Mutating a nanobody against a TnsA endonuclease N-terminal domain-containing protein

Target, a TnsA endonuclease N-terminal domain-containing protein: MKKYPRVGRYIIQNKEKYVANLQECEYRSSWELKYMKYLDTHPNVIEWGSENVIIPYYNPAEKKTRRYFVDFYVKVKSTTGEYKKYIVEVKPAVQCKPPRKPKKQTPGYVKKLKSFIMNQAKWKAARKWAEKRGMEFIILTEKELGIPSKKYKKLL

Starting nanobody (numbered sequentially, not by an antibody scheme): DVQLVESGGGLVQPGGSLRLSCAASGFTSDIYYMGWFRQAPGKEREFIGAIFRSGGSTYYAVSEKGRFTISRDNSKNTLYLQMNSLRPEDTAVYYCAASALIPPFRDSSFYNYWGQGTLVTVSS

Folding the sequences together gives this model.
Amino acid sequence: MKKYPRVGRYIIQNKEKYVANLQECEYRSSWELKYMKYLDTHPNVIEWGSENVIIPYYNPAEKKTRRYFVDFYVKVKSTTGEYKKYIVEVKPAVQCKPPRKPKKQTPGYVKKLKSFIMNQAKWKAARKWAEKRGMEFIILTEKELGIPSKKYKKLL
Amino acid sequence: DVQLVESGGGLVQPGGSLRLSCAASGFTSDIYYMGWFRQAPGKEREFIGAIFRSGGSTYYAVSEKGRFTISRDNSKNTLYLQMNSLRPEDTAVYYCAASALIPPFRDSSFYNYWGQGTLVTVSS
């Protein structure tokens, strides 16, 4: 039953591009690690940071205001030479949709539903936050990152 | 070298349907997604939709979500755009594009490779 989230430290190769705390660049999944490697090494990525954008949101499932630490901030140079800024969430595709409702309500379903409601609130706040700043909020799943589900696992 | 060649454009009546094809070659492992754009005379290039190479996820412009469908045939390395319920306002040059950059897929400035386009005219 116990699930141990794996947190690994990413050692940044191109420190001049990183605009957050170098000592606190941590990933919680192989998907985050793959995206960090991309951000660190791609020549069109001008700057990036992990969990350095913090957005307040109201969580209706808990009836509390919380802080959302967005997975990534990214500044890129487009193919036309313009600079664009994004905030990015990395999330499994299944968690971007409502959980399947069972015949009888279970504690597992309630937990998944509360997580879904929380995520929708976070992402709504993130879209508004980005729009106010001329930025865009993007969600990337295993499908966008080019990861076969069998190949990428949580790091141990 | 990545090459993209669109085909299937032409004249179609309002309410009709048309399927565009994009033959792709020379892809490297770092091409992440392909997209369809269009440009009407005197207007800016407009995002229609995109498909991710590995998982086949599709994303559409909100205005086009119900009428247009993007698909791929990996065996032929071909991207398709199925357009239904066509209107005169859909008259444009339609472009296939591919990207080696990960965000975002709606912005044409993130597409590295472009075809020459195929003209679609919707008229009586």

All structures and binding effects described here are computed predictions, not measurements.

1. The first design combines I102→F, F110→P and Y111→W in the nanobody's CDR3 loop. The starting nanobody cannot be placed reliably on the target, so the old residues have no contacts to report. Relative to the start, these mutations make the predicted interaction weaker. The variant has no reliable placement either, so contacts cannot explain the loss, and no single mutation can be blamed. The starting sequence stays.

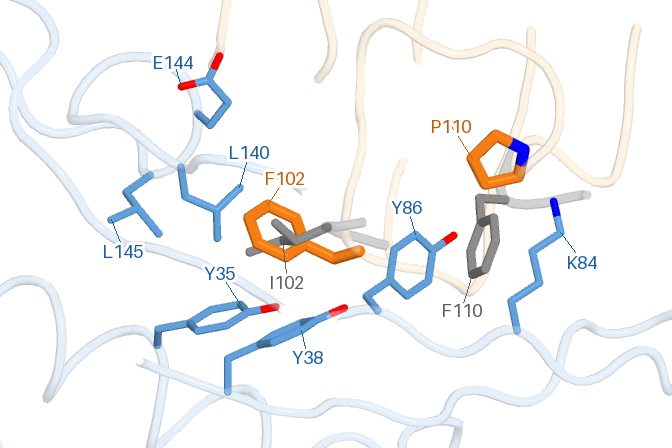
I102→F and F110→P near target Y35, Y38, K84 and Y86, with old side chains in gray, new ones in orange and target residues in blue. Only one of the repeated predictions is pictured each time, with dashes for its possible hydrogen bonds; the discussion ignores those that don't recur across predictions.

2. Again from the start, A100→E, L101→A and I102→P change three consecutive CDR3 residues whose partners on the target are unknown. The variant shows a loss in predicted affinity and is dropped. It still has no well-defined binding position. It adds a charge, trims a hydrophobic side chain and restricts the backbone all at once, and those effects cannot be separated.

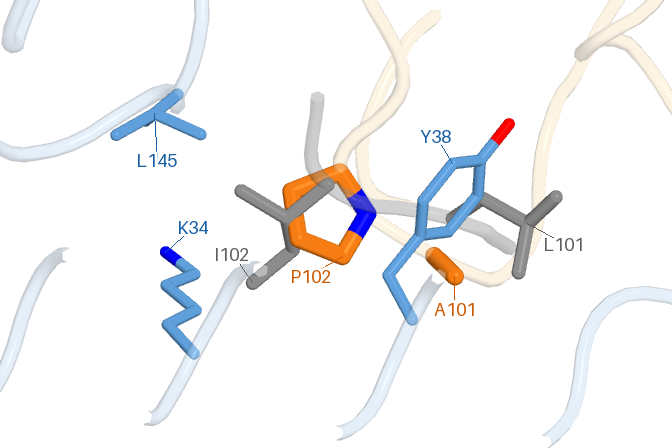
I102→P and L101→A near target K34, Y38 and L145, with the old binder laid onto the new pose.

3. I102→L is made alone in the starting CDR3, where the isoleucine has no assignable contacts. The predicted effect on binding is strongly favorable, and this becomes the best design so far. The nanobody now takes a defined position, with L102 resting against target Y38 and hydrogen bonding to it through the backbone. Leucine and isoleucine are the same size, but leucine branches one carbon farther from the main chain. That shape may let the loop settle more easily against the tyrosine's helix.

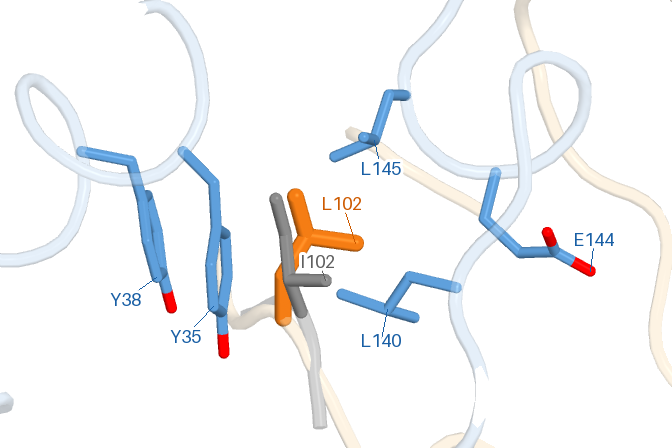
I102→L among target Y35, Y38, L140, E144 and L145.

4. L101→F, P103→L and F110→L come together in CDR3. Beforehand, L101 touches target H42 and N44, P103 touches target I138 and L140, and F110 lies against target V76, S78 and K84. The variant's predicted affinity comes out ahead of the best design so far, and all three mutations are carried forward. F101 now meets target N44 and V76, L103 meets V76 and Y86, and L110 keeps only S78. Elsewhere, binder L102 adds a backbone hydrogen bond to target Y35 and binder P104 reaches target I138, while binder S109 leaves target T80. The loop may fit the hydrophobic face of the target's strands better, though this design alone cannot say which mutation is responsible.

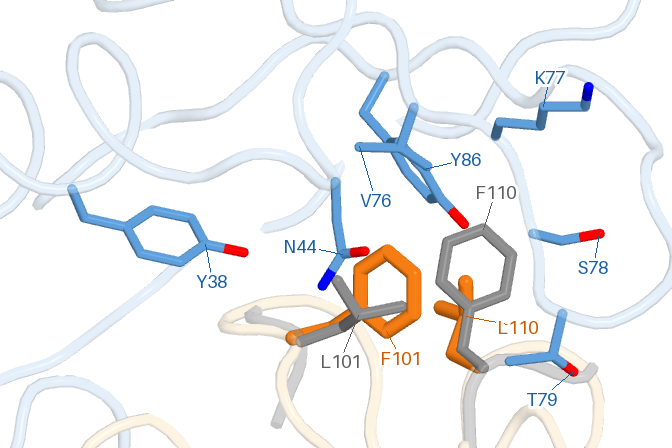
L101→F and F110→L with target Y38, N44, V76, S78 and Y86.

5. D30→S changes a CDR1 aspartate that has no lasting contact with the target. The nanobody is predicted to bind neither tighter nor looser, so D30 stays. Serine finds no steady partner either, which suggests that the negative charge here matters little to the interface.

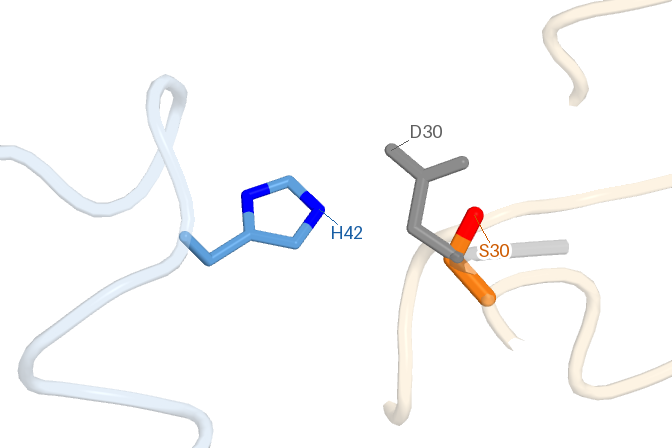
D30→S shown with target H42.

6. L102→A shortens the CDR3 residue that lies against target Y35 and Y38 and hydrogen bonds to both through its backbone. The modelled interaction becomes weaker, and leucine is retained. Alanine preserves the backbone bonds and still touches Y38, but no longer packs against Y35. The leucine side chain therefore seems to contribute something of its own, probably by covering aromatic surface that a methyl group cannot reach.

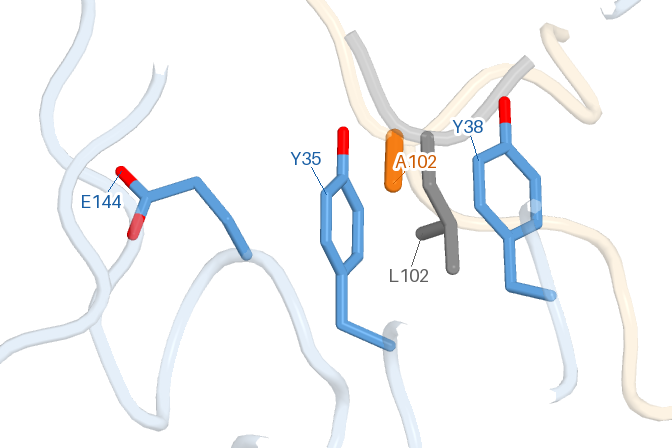
L102→A beside target Y35, Y38 and E144.

7. F101→N puts a small amide in place of the CDR3 ring that contacts target N44 and V76. The result is a large loss of predicted affinity, so F101 stays. Asparagine forms a hydrogen bond to N44 but gives up the packing, including that on V76. A surface hydrogen bond must compete with water, and this one probably returns much less than burying the ring did.

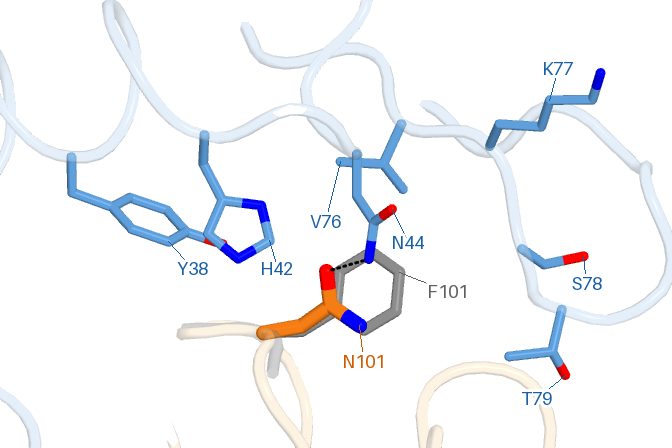
F101→N with target Y38, H42, N44 and V76.

8. F101→L restores the starting residue in place of the same ring on target N44 and V76, leaving binder L103 and L110 as they are. The computed effect on binding is strongly unfavorable, and phenylalanine is kept. Leucine touches only target H42, so being hydrophobic is apparently not enough: the ring's reach and flat shape seem to matter. This reversal also isolates one mutation from design 4 and shows that F101 is important to the prediction in this loop.

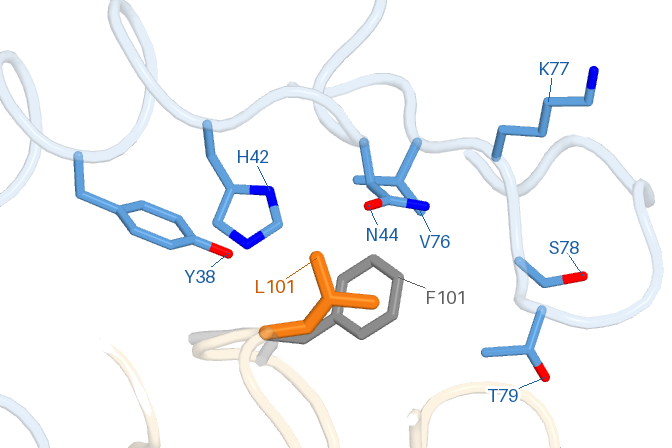
F101→L with target H42, N44 and the stretch from V76 to T79.

9. L102→V places a smaller branched side chain at the CDR3 position that sits on target Y35 and Y38. Its predicted affinity comes out behind the best design so far, and it is not kept. Valine retains the backbone bonds and the packing on both tyrosines, and even adds target L140, so the contacts do not explain the loss. One possibility is that branching next to the backbone suits this position poorly, which would also fit the starting isoleucine.

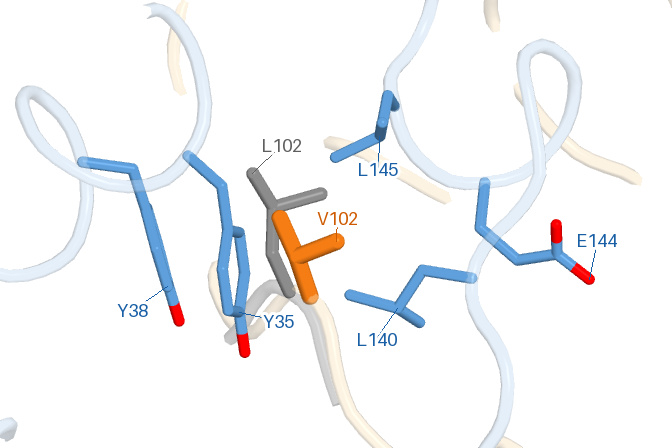
L102→V among target Y35, Y38, L140, E144 and L145.

10. S108→D adds a negative charge at a CDR3 position that only grazes target T79. The nanobody is expected to bind about as tightly as before, and S108 stays. Aspartate is just as marginal to the interface. A hydrogen bond appears between S54 in the binder's CDR2 and the backbone of target G146, but brings no evident benefit.

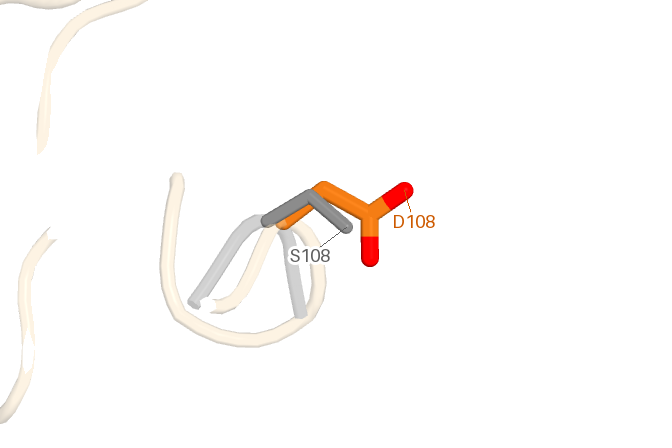
S108→D, with no target residue near enough to be drawn.

11. L102→K brings a long, positively charged side chain to the spot where leucine contacts target Y35 and Y38. This makes the predicted interaction much weaker, and the mutation is discarded. The backbone bonds survive, but lysine packs only on Y38, and Y32 in the binder's CDR1 loses its own contact with that tyrosine. Alanine also gave up the Y35 packing and suffered less, so the extra cost may come from the lost Y32 contact and from holding a charge against a largely nonpolar patch.

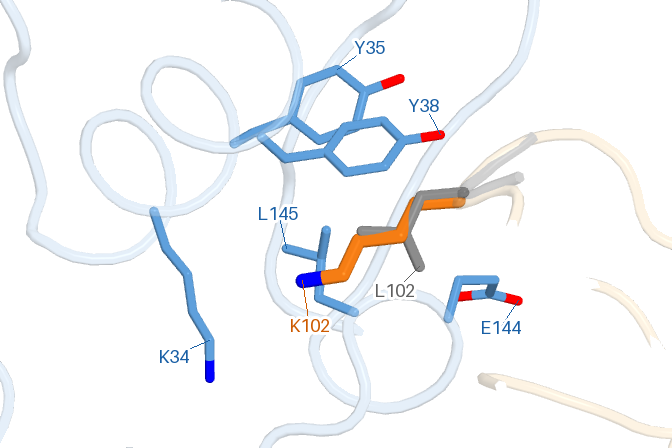
L102→K with target K34, Y35, Y38, E144 and L145.

12. D107→Q replaces the CDR3 aspartate that forms a salt bridge with target K84. The variant shows a large drop in predicted affinity, so D107 remains. Glutamine hydrogen bonds to target K84, Y86 and E136, but has no charge to offer the lysine. The charge pairing is probably worth more here than the wider network of neutral bonds.

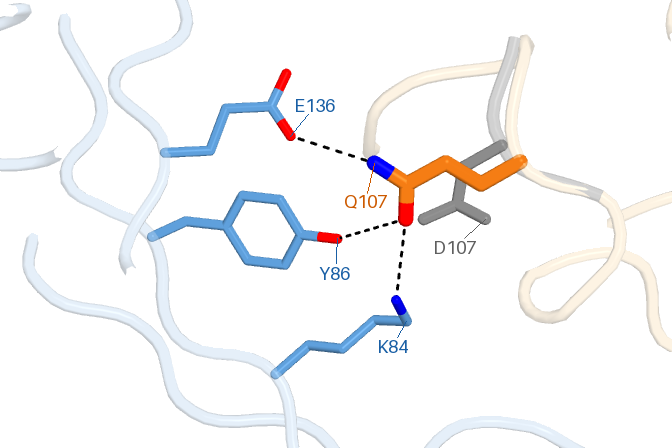
D107→Q facing target K84, Y86 and E136.

13. A100→T alters a CDR3 residue that hydrogen bonds to target H42 through its backbone. The predicted effect is favorable for binding, and T100 joins the best design so far. Threonine keeps the backbone bond and adds a side-chain hydrogen bond to the same histidine. The gain likely comes from placing a hydroxyl beside a partner that is already held close, without sacrificing an existing contact.

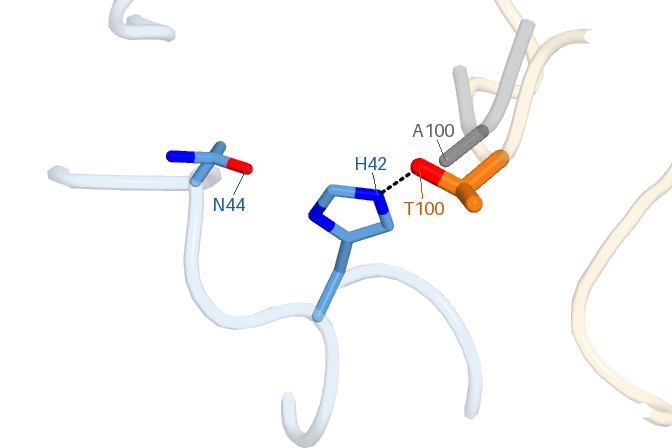
A100→T next to target H42 and N44.

14. T100→P replaces that threonine, which holds target H42 by both backbone and side chain. Predicted affinity comes out far behind, and T100 is retained. Proline keeps the backbone bond but loses the side-chain one. New contacts from binder Y59 to target K143 and from binder L102 to target L145 do not compensate. Since alanine also lacked the hydroxyl, the size of the loss suggests that proline's ring additionally constrains the loop in an unhelpful way.

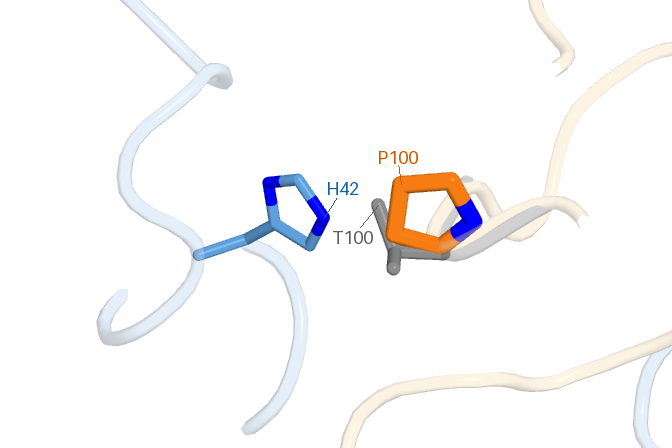
T100→P next to target H42.

15. L102→P is now made by itself, at the residue whose backbone and side chain both engage target Y35 and Y38. The nanobody is predicted to be a much looser binder, so L102 stays. Proline still touches both tyrosines, but the backbone hydrogen bonds to them disappear, the nanobody shifts on the target, and binder T100 loses its backbone bond to target H42. Proline has no amide hydrogen and allows few backbone angles, which probably disrupts the way this whole stretch meets the target.

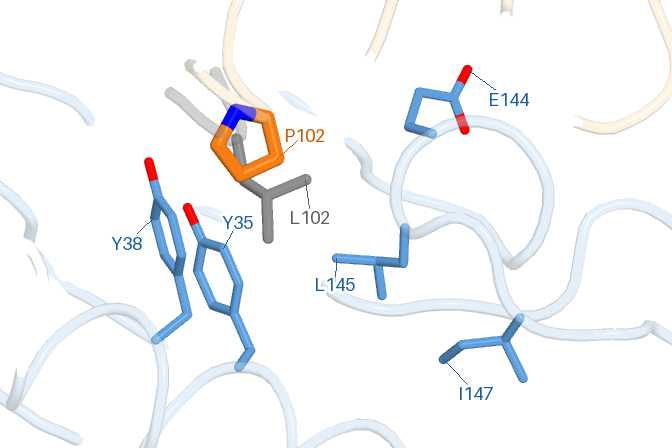
L102→P with target Y35, Y38, E144, L145 and I147.

16. P104→N swaps a CDR3 proline lying against target Y86 and I138 for a more flexible, polar residue. The modelled interaction becomes stronger, and N104 is carried forward. Asparagine trades those contacts for target E136, packing against it and forming a hydrogen bond. An amide donor suits a carboxylate, which may account for the gain, although freeing the backbone could contribute too.

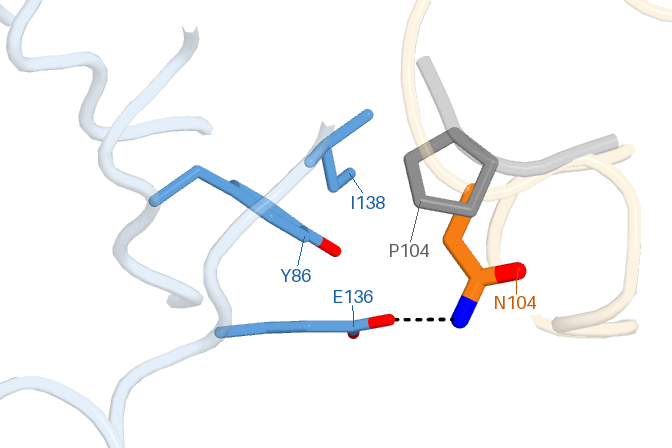
P104→N with target Y86, E136 and I138.

17. D107→Q is made again, now with N104 in the loop and the aspartate still paired with target K84. The computed effect is unfavorable for binding, and D107 is kept. This time glutamine hydrogen bonds to target Y86 and E136 but not to K84. The penalty is milder than in design 12, yet a loss in both backgrounds supports the idea that the salt bridge matters.

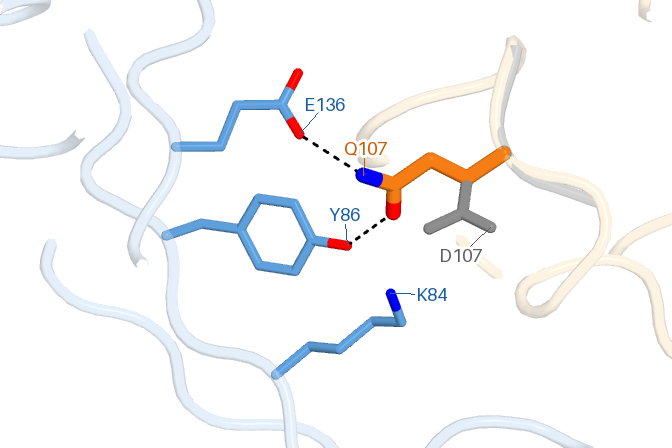
D107→Q in the nanobody carrying N104, with target K84, Y86 and E136.

18. S29→T adds a methyl group to a CDR1 serine that just brushes target P148. Predicted affinity comes out even with the best design so far, and S29 stays. Threonine makes no persistent contact, so this position, like its neighbor D30, seems to lie outside the working interface.

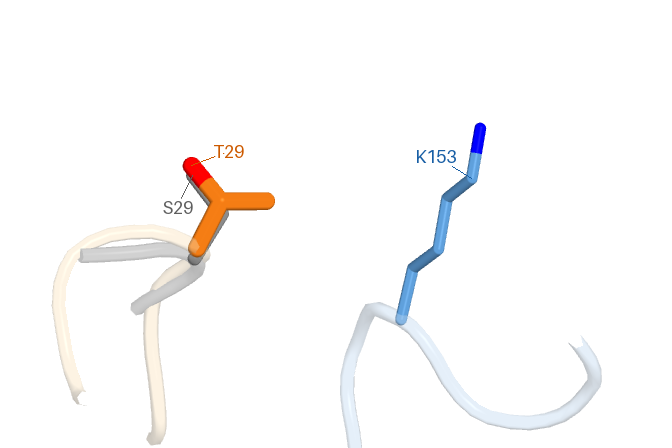
S29→T shown with target K153.

The best design overall is design 16, which carries A100→T, L101→F, I102→L, P103→L, P104→N and F110→L, all in CDR3. It is predicted to bind far better than the start, with a confidently modelled interface.

Its sequence: DVQLVESGGGLVQPGGSLRLSCAASGFTSDIYYMGWFRQAPGKEREFIGAIFRSGGSTYYAVSEKGRFTISRDNSKNTLYLQMNSLRPEDTAVYYCAASTFLLNFRDSSLYNYWGQGTLVTVSS

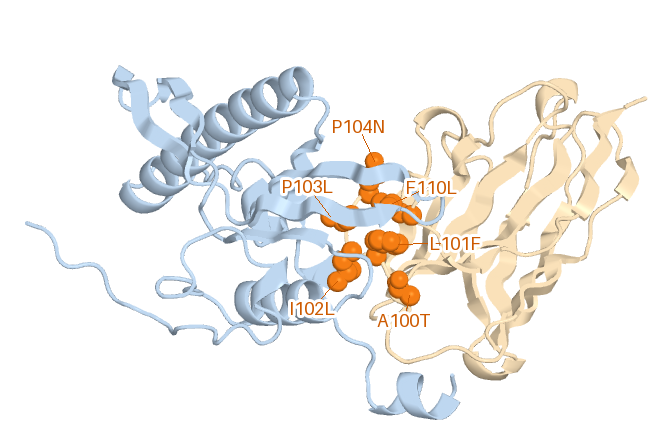
The whole final complex, with the target in pale blue, the nanobody in pale orange and the side chains that differ from the start as orange spheres.

Against this target, the predictions favor a CDR3 that spans the helix bearing Y35 and Y38 and the strands bearing V76, K84, Y86, E136 and I138. Binder position 102 does best with leucine, its side chain against both helix tyrosines and its backbone free to hydrogen bond to them. Position 101 favors an aromatic ring that reaches target N44 and V76. Binder L103 covers target V76, Y86 and I138, and binder L110 touches target S78, though neither mutation is tested alone.

Around that core, the favored polar residues each have a specific partner: threonine at 100 for target H42, asparagine at 104 for target E136, and a negatively charged aspartate at 107 for target K84. The final model also has binder S109 and Y111 bonded through their backbones to target T79, binder F52 and Y59 on target E144, and binder F27 and R53 on target L156, but their individual contributions are unknown.

The predictions argue against proline at 100 or 102, against small, charged or β-branched residues at 102, against asparagine or leucine at 101, and against trading the charge at 107 for glutamine's neutral hydrogen bonds. The mutations tried at the peripheral positions 29, 30 and 108 make little difference to predicted binding.